A binder for the STAS domain of a Pseudobacteroides sulfate transporter/antisigma-factor antagonist faces a mixed chemical problem: it must cover exposed hydrophobic side chains on the target's helices while accommodating the hydroxyls, amides and charges around them. All structures and binding outcomes here are predictions, with no affinity measurements behind them.

Target sequence: MDRTNSSDIILITNTVHGNNLTICFSGYLVYQNSGLAKEKLNENYKDSDGYILDFSKVTRIDSTGFGLILNFMSKKPKNSPVVAVVCDEFIMELFKITKIDRLVPLCSSIDEALKLISK

Starting binder, a 71-residue minibinder that presents two helices to the site: MLEELKEIFETFIYLMLDLVREFIREIKRTTKDPEERRKKTEIFLKHMKEEAKELEKDFNKIVDRIKEEEN

The two are predicted to dock like this:
């Protein structure tokens, strides 16, 4: 059996760390669920002074998943900094291959993200 | 930074083309009825075209924001 499993493997939640909204992504950010992922991101979005995008529980991402990050960057308040948390070396390499790390600083923990975002 | 944004856009386009290539390979393997294959391919290509348009729009907005910050 094959799937439509990718559309069932996405969870997006939010929490607050200091003055920053942390948006946590879990599972797959892929073309099969890109519409659902965008919808869930919108449900978890609100204007904030800063943002931490936590990808530490993401296990697959393709170009549409990276496109979601670009969409977020285009819609957030103009002066609100963004930092991404990425722990898995393979996922980190994908961020570097796409050069997203030139647009959004990467780090490996929430504590590191809080330090970077306050610069 | 504008040069880096251009590279990001080009890389995303290449990755989208890889997705199309992968989809075509998988649809040939998993869908044997030619008419069903054609319909699924049309839906997928329309989706990818929409994603590419949105990517370009988002990219241009980010470029505009960076130009404003550099001034």
């Amino acid at each position: 059996m094959d799937r439509t499993n990718s559309s069932d493997i996405i969870l997006i939640t939010n929490t607050v760390h200091g003055n920053n909204l942390t948006i946590c992504f879990s599972g797959y950010l892929v073309y099969q669920n890109s519409g659902l992922a965008k919808e869930k991101l919108n449900e978890n979005y609100k204007d904030s002074d800063g943002y931490i995008l936590d990808f530490s529980k993401v296990t697959r991402i393709d170009s549409t998943g990276f496109g979601l990050i670009l969409n977020f960057m285009s819609k957030k308040p103009k002066n609100s900094p963004v930092v991404a948390v990425v722990c898995d070396e393979f996922i980190m390499e994908l961020f570097k291959i796409t050069k997203i790390d030139r647009l959004v600083p990467l780090c490996s923990s929430i504590d590191e993200a809080l330090k970077l975002i306050s610069k | 930074m504008l040069e880096e944004l251009k590279e990001i856009f080009e890389t995303f386009i290449y990755l989208m083309l890889d997705l199309v290539r992968e989809f075509i390979r998988e649809i040939k393997r998993t869908t044997k009825d030619p008419e069903e294959r054609r319909k699924k391919t049309e839906i997928f290509l329309k989706h990818m075209k929409e994603e590419a348009k949105e990517l370009e729009k988002d990219f241009n907005k980010i470029v505009d924001r960076i130009k404003e910050e550099e001034n």

Each design is made from, and compared with, the best so far, called the template. Changes are always in the binder, and the target's residues are marked as such.

Does F44H/D58S/R65W help or harm predicted binding?

Result: It harms it greatly, and the template stays. In the template, F44 rests on target Y31, D58 hydrogen-bonds to target N71 and S74, and R65 to the target backbone at M73, S74 and K76. The variant has no reliable pose, so the damage cannot be traced to one change.

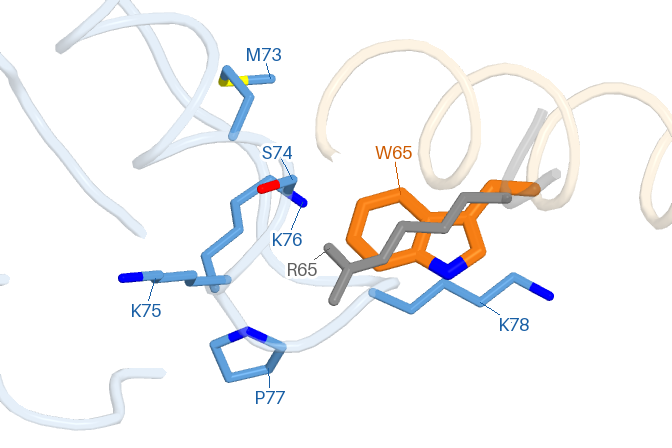
R65W beside target M73, S74, K76 and K78, with the old side chain gray, the new one orange and target residues blue. Throughout, dashed lines are the polar contacts of just the one model drawn; only those that persist from model to model count as bonds in the text.

Is F23L/E69A expected to make the binder less effective?

Result: No, it is about equally effective, and is not kept. Leucine at 23 lies against target Y31 as phenylalanine did, and E69 only grazed target K78. Neither the ring nor the acid seems essential here.

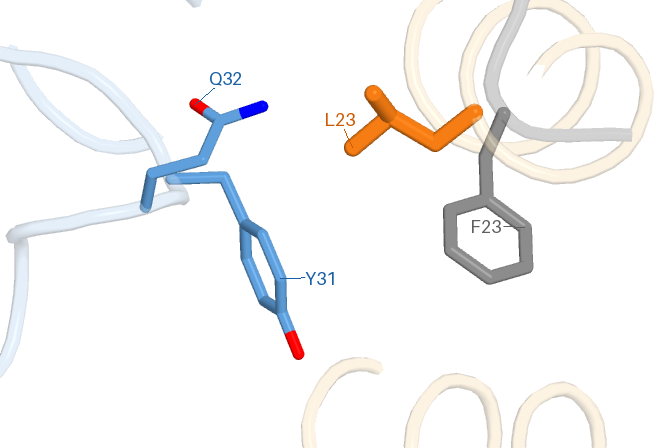
F23L beside target Y31 and Q32.

Is the H47D/L55Y/R65W variant predicted to bind worse than the template?

Result: No, it is better, and becomes the template. On helix 2, D47 hydrogen-bonds to target Y31, whereas histidine bonded to target S34. Y55 covers target G67 as well as L70, plausibly because glycine leaves room for a ring. W65 trades arginine's backbone bonds for packing on target S74 and K78, removing a positive charge near target K76. Any of these may contribute, and R65W is evidently tolerable despite appearing in the first design.

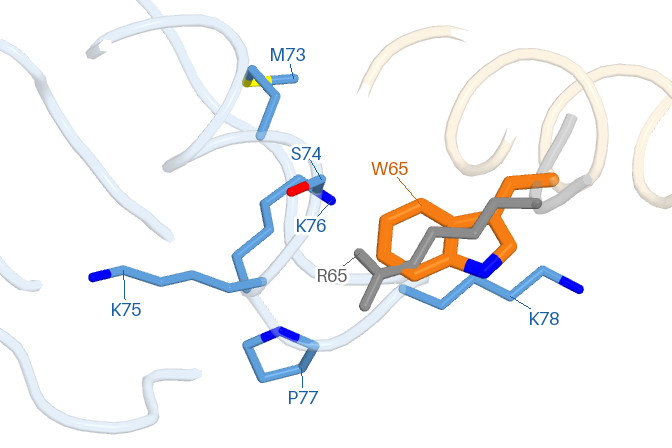
R65W beside target S74, K76 and K78.

Does F23L/E54S/W65F weaken the modelled interaction?

Result: Yes, it weakens it greatly, and is dropped. F65 reaches target S74 but no longer K78, and T11 loses a hydrogen bond to the backbone of target T98. Since F23L was tolerated earlier and position 54 has no steady contact before or after, the smaller ring at 65 is the likeliest cause, though untested alone.

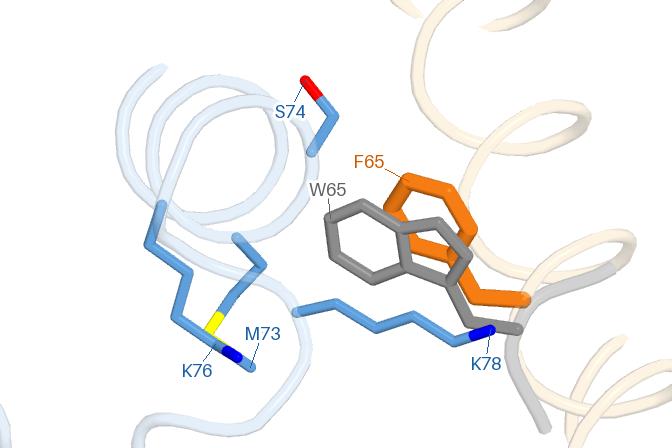
W65F beside target S74 and K78.

Does F59E/E69S leave predicted binding intact?

Result: No, it severely impairs it, leaving no dependable pose, and the template stands. F59 only brushed target L70, and E69 target K78 and N79, so contacts explain little. A charge at 59 may disturb hydrophobic packing between the binder's helices.

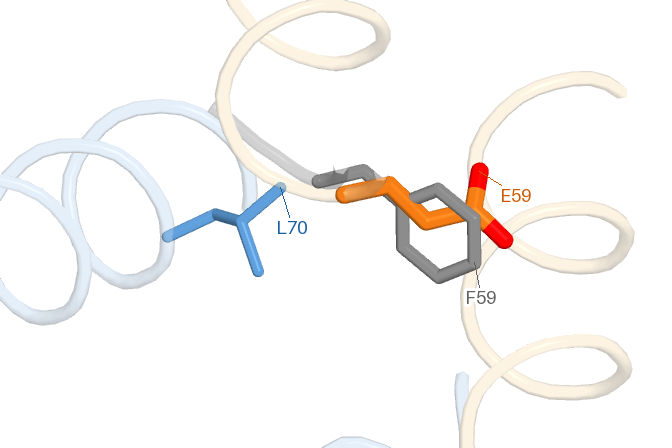
F59E, overlaid on the template's pose, beside target L70.

Is L19F/F44N/F59Y predicted to help or harm binding?

Result: It harms it greatly, and is discarded. L19 lay against target Y31 and D62, F44 against target Y31, and F59 at the edge of target L70. The variant cannot be placed with confidence. Crowding at 19, lost ring packing at 44 and the added hydroxyl at 59 are all possible causes.

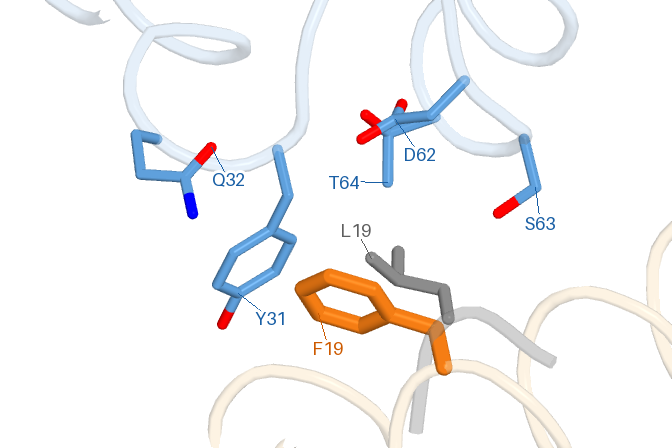
L19F beside target Y31, D62 and S63.

Does K40F/F44Y render the binder less effective in the model?

Result: Yes, far less effective, so the template stays. Position 40 has no steady target contact either way, and Y44 still meets target Y31. The losses lie on helix 1, where T11 gives up its backbone bond and L15 leaves target S63 and F66. The helices may have shifted, but the local contacts do not show why.

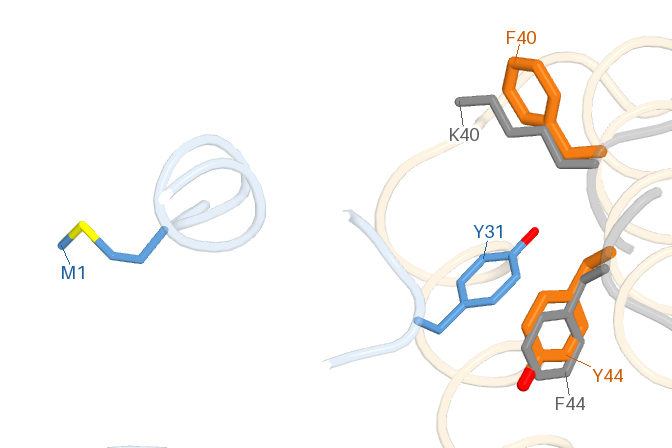
F44Y and K40F with target M1 and Y31.

Is the L5Y/E7M variant expected to bind worse than the template?

Result: Yes, it is far worse, has no trustworthy pose and is set aside. Methionine cannot reproduce the salt bridge from E7 to target K99, which may matter. L5 hardly reached target L103, but a tyrosine there could also disturb the binder's own packing.

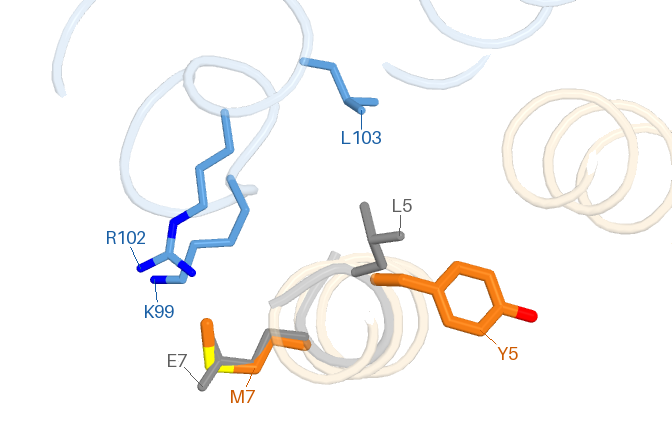
E7M and L5Y beside target K99, R102 and L103.

Does F12Y/M16L weaken the predicted interaction?

Result: Yes, drastically, and the template remains. F12 sat against target S63, which M16 only skimmed. The variant yields no reliable pose. A tight fit might leave no room for an extra hydroxyl at 12 or a branched chain at 16.

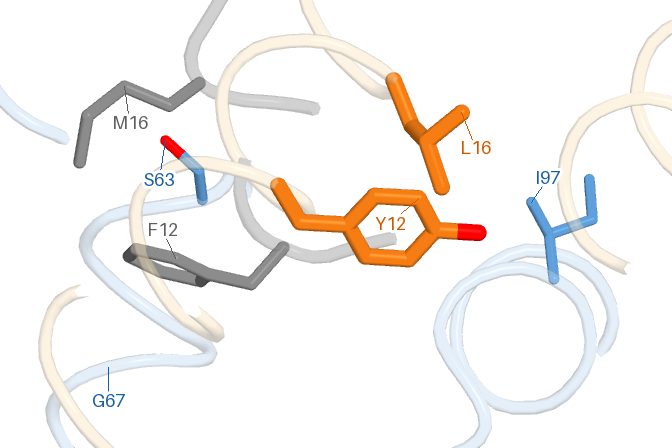
F12Y and M16L beside target S63, G67 and I97.

Does Y55T/F59I leave computed binding intact?

Result: Yes, it is essentially untouched, and the template is retained. Threonine largely gives up tyrosine's contact with target G67 and L70, while I59 and I8 now pack on that leucine. Nonpolar cover for target L70 can apparently come from several positions, making the ring at 55 replaceable.

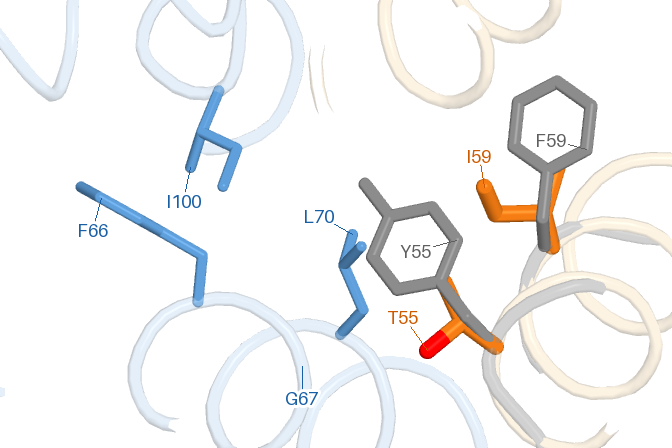
Y55T and F59I beside target G67 and L70.

Does T11S/T31I/M48S help or harm binding in the model?

Result: It harms it greatly, and is not carried forward. S11 still touches target T98, but its backbone hydrogen bond moves from that residue to target I97. S48 loses methionine's packing on target Y31, and the binder's loop position 31 makes no steady contact either way. Trimming two interface side chains probably loosens the fit.

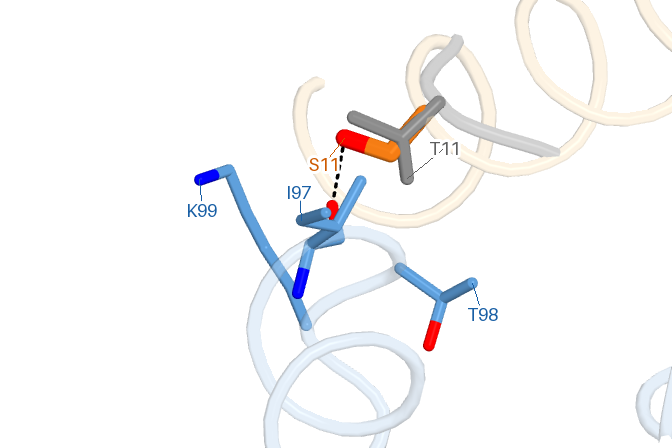
T11S beside target I97, T98 and K99.

Is L19D/E51D predicted to make the binder less effective?

Result: No, it is more effective, and becomes the template. Where leucine packed on target Y31 and D62, D19 hydrogen-bonds to both the side chain and backbone of target S63. E51 only grazed target T64, whereas the shorter D51 hydrogen-bonds to it and forms a salt bridge with target R3. Together these bonds seem to outweigh any repulsion between D19 and target D62.

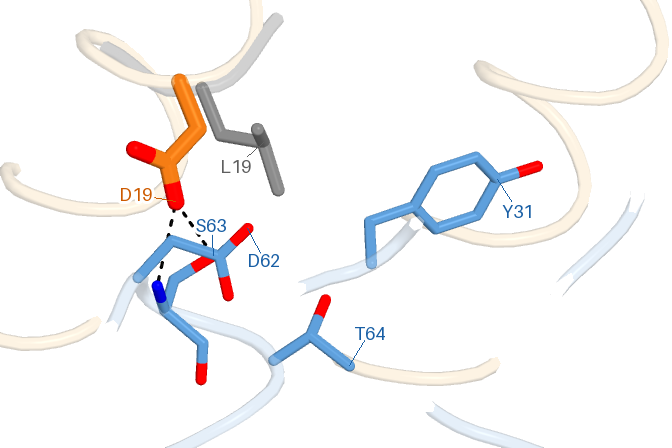
L19D beside target D62, S63 and T64.

Is the E4D/L15E variant worse than the template in predicted binding?

Result: Yes, it is worse, and is dropped. D4 loses the salt bridge to target R102, presumably for lack of reach. E15 leaves target S63 and F66 for I97 and T98, putting a charge into partly hydrophobic surroundings. Either could account for the decline.

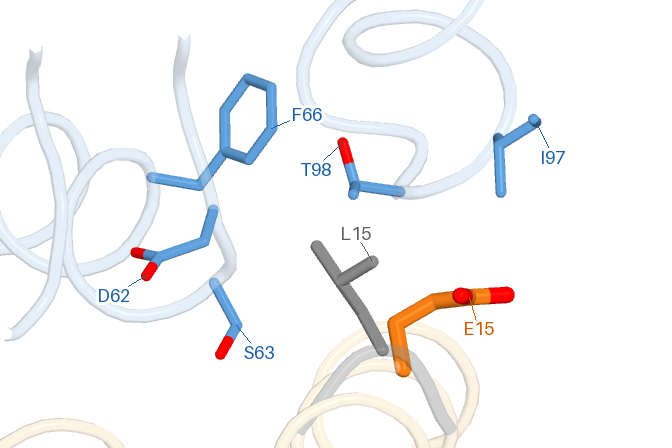
L15E beside target S63, F66, I97 and T98.

Is I13M/I43K/D58S expected to weaken the interaction?

Result: Yes, it weakens it, and the template holds. S58 keeps the hydrogen bonds to target N71 and S74 but packs only on target L70, where aspartate packed on all three. Positions 13 and 43 have little or no target contact before or after. T11 and D51 each lose a hydrogen bond, suggesting a wider shift with no clear single cause.

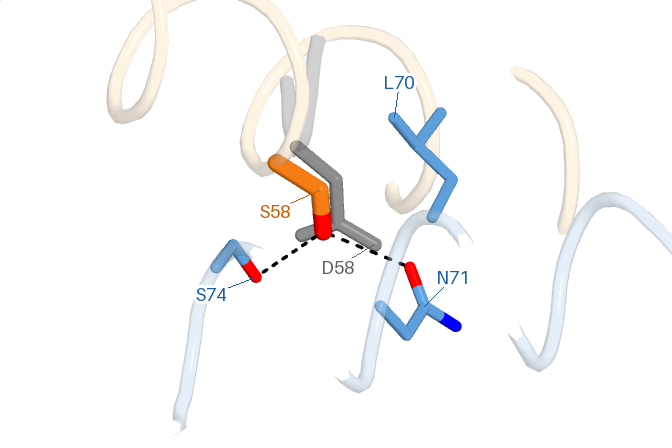
D58S beside target L70, N71 and S74.

Does E7K/F44Y/D58I leave modelled binding intact?

Result: No, it badly impairs it, and is discarded. K7 reverses the charge facing target K99 and loses the salt bridge. I58 preserves the packing, but its side chain cannot hydrogen-bond to target N71 or S74. Y44 stays on target Y31. The lost polar pairings are a plausible cause, though F44Y also featured in an earlier large decline.

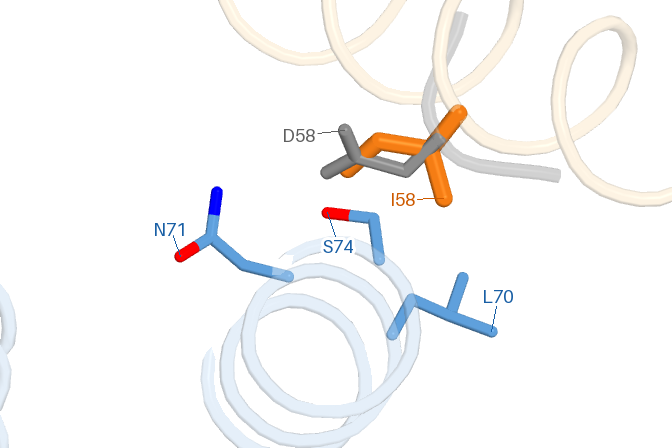
D58I beside target L70, N71 and S74.

Is I8E/M16N/F44I expected to help or harm binding?

Result: It harms it greatly, no credible pose emerges, and the template stays. I8 nestled against target K99 and L103, M16 skimmed target S63, and F44 met target Y31. Making two hydrophobic positions polar while removing a ring could undermine both interface and fold.

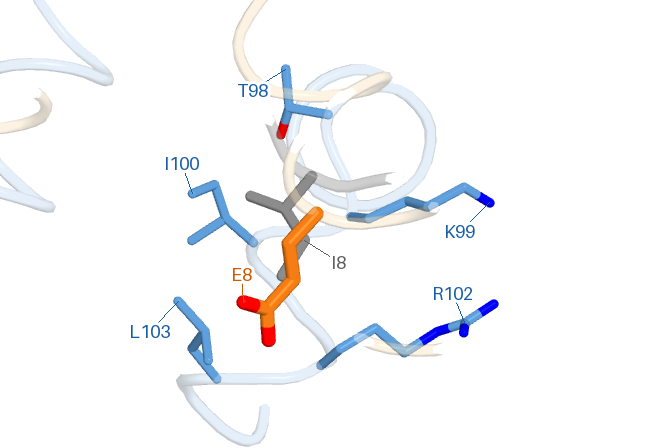
I8E, overlaid on the template's pose, beside target K99, I100 and L103.

Does D19S/D47Q/W65E make the binder less effective, as predicted?

Result: Yes, far less effective, and it is not kept. S19 loses both hydrogen bonds to target S63. Q47 bonds to the backbone of target Y31 but no longer packs on it or on target R3, and D51 loses its salt bridge. E65 scarcely reaches target K78, so an opposite charge appears to be no substitute for tryptophan's broad face, although three changes share this outcome.

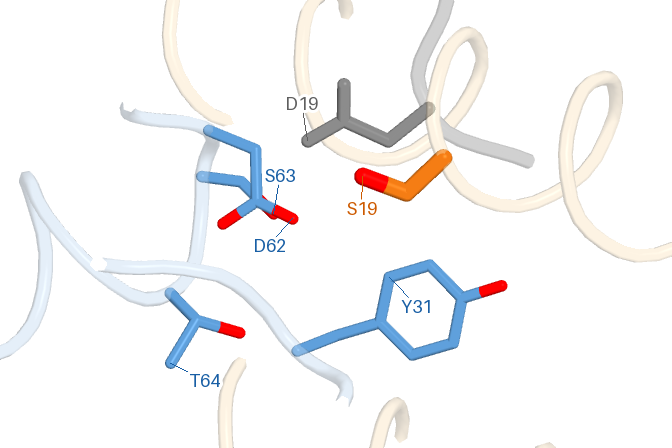
D19S beside target D62, S63 and T64.

The best design overall carries L19D/H47D/E51D/L55Y/R65W. It is predicted to bind far better than the starting binder, with a confidently modelled interface.

Final sequence: MLEELKEIFETFIYLMLDDVREFIREIKRTTKDPEERRKKTEIFLKDMKEDAKEYEKDFNKIVDWIKEEEN

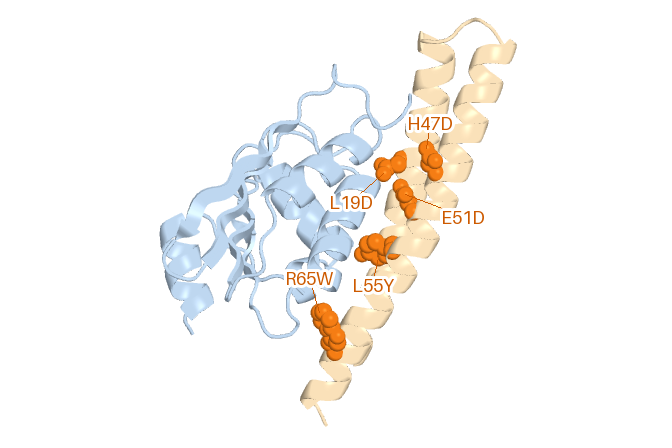
The final complex, with the target pale blue, the binder pale orange and side chains that differ from the start as orange spheres.

The predictions favor a hydrophobic middle bordered by well-placed polar groups, although changes always came in groups and each position's role is inferred. On helix 1, they favor glutamates at 4 and 7 to reach target R102 and K99, nonpolar side chains at 8, 12 and 15, threonine at 11 for the backbone of target T98, and aspartate at 19 for target S63.

On helix 2, they favor F44, D47 and M48 around target Y31, D51 for target R3 and T64, and D58 for target N71 and S74. Target L70 suits nonpolar cover from I62 together with Y55 or I59, and target S74 and K78 suit the large ring of W65. Positions 23 and 69 appear more forgiving.

The predictions argue against charges at the hydrophobic positions 8, 15 and 59, against shortening or removing the acids at 4 and 7, and against smaller side chains at 48 and 65. Replacing F44 also looks risky, since every design that did so, even with tyrosine, is predicted to bind far worse.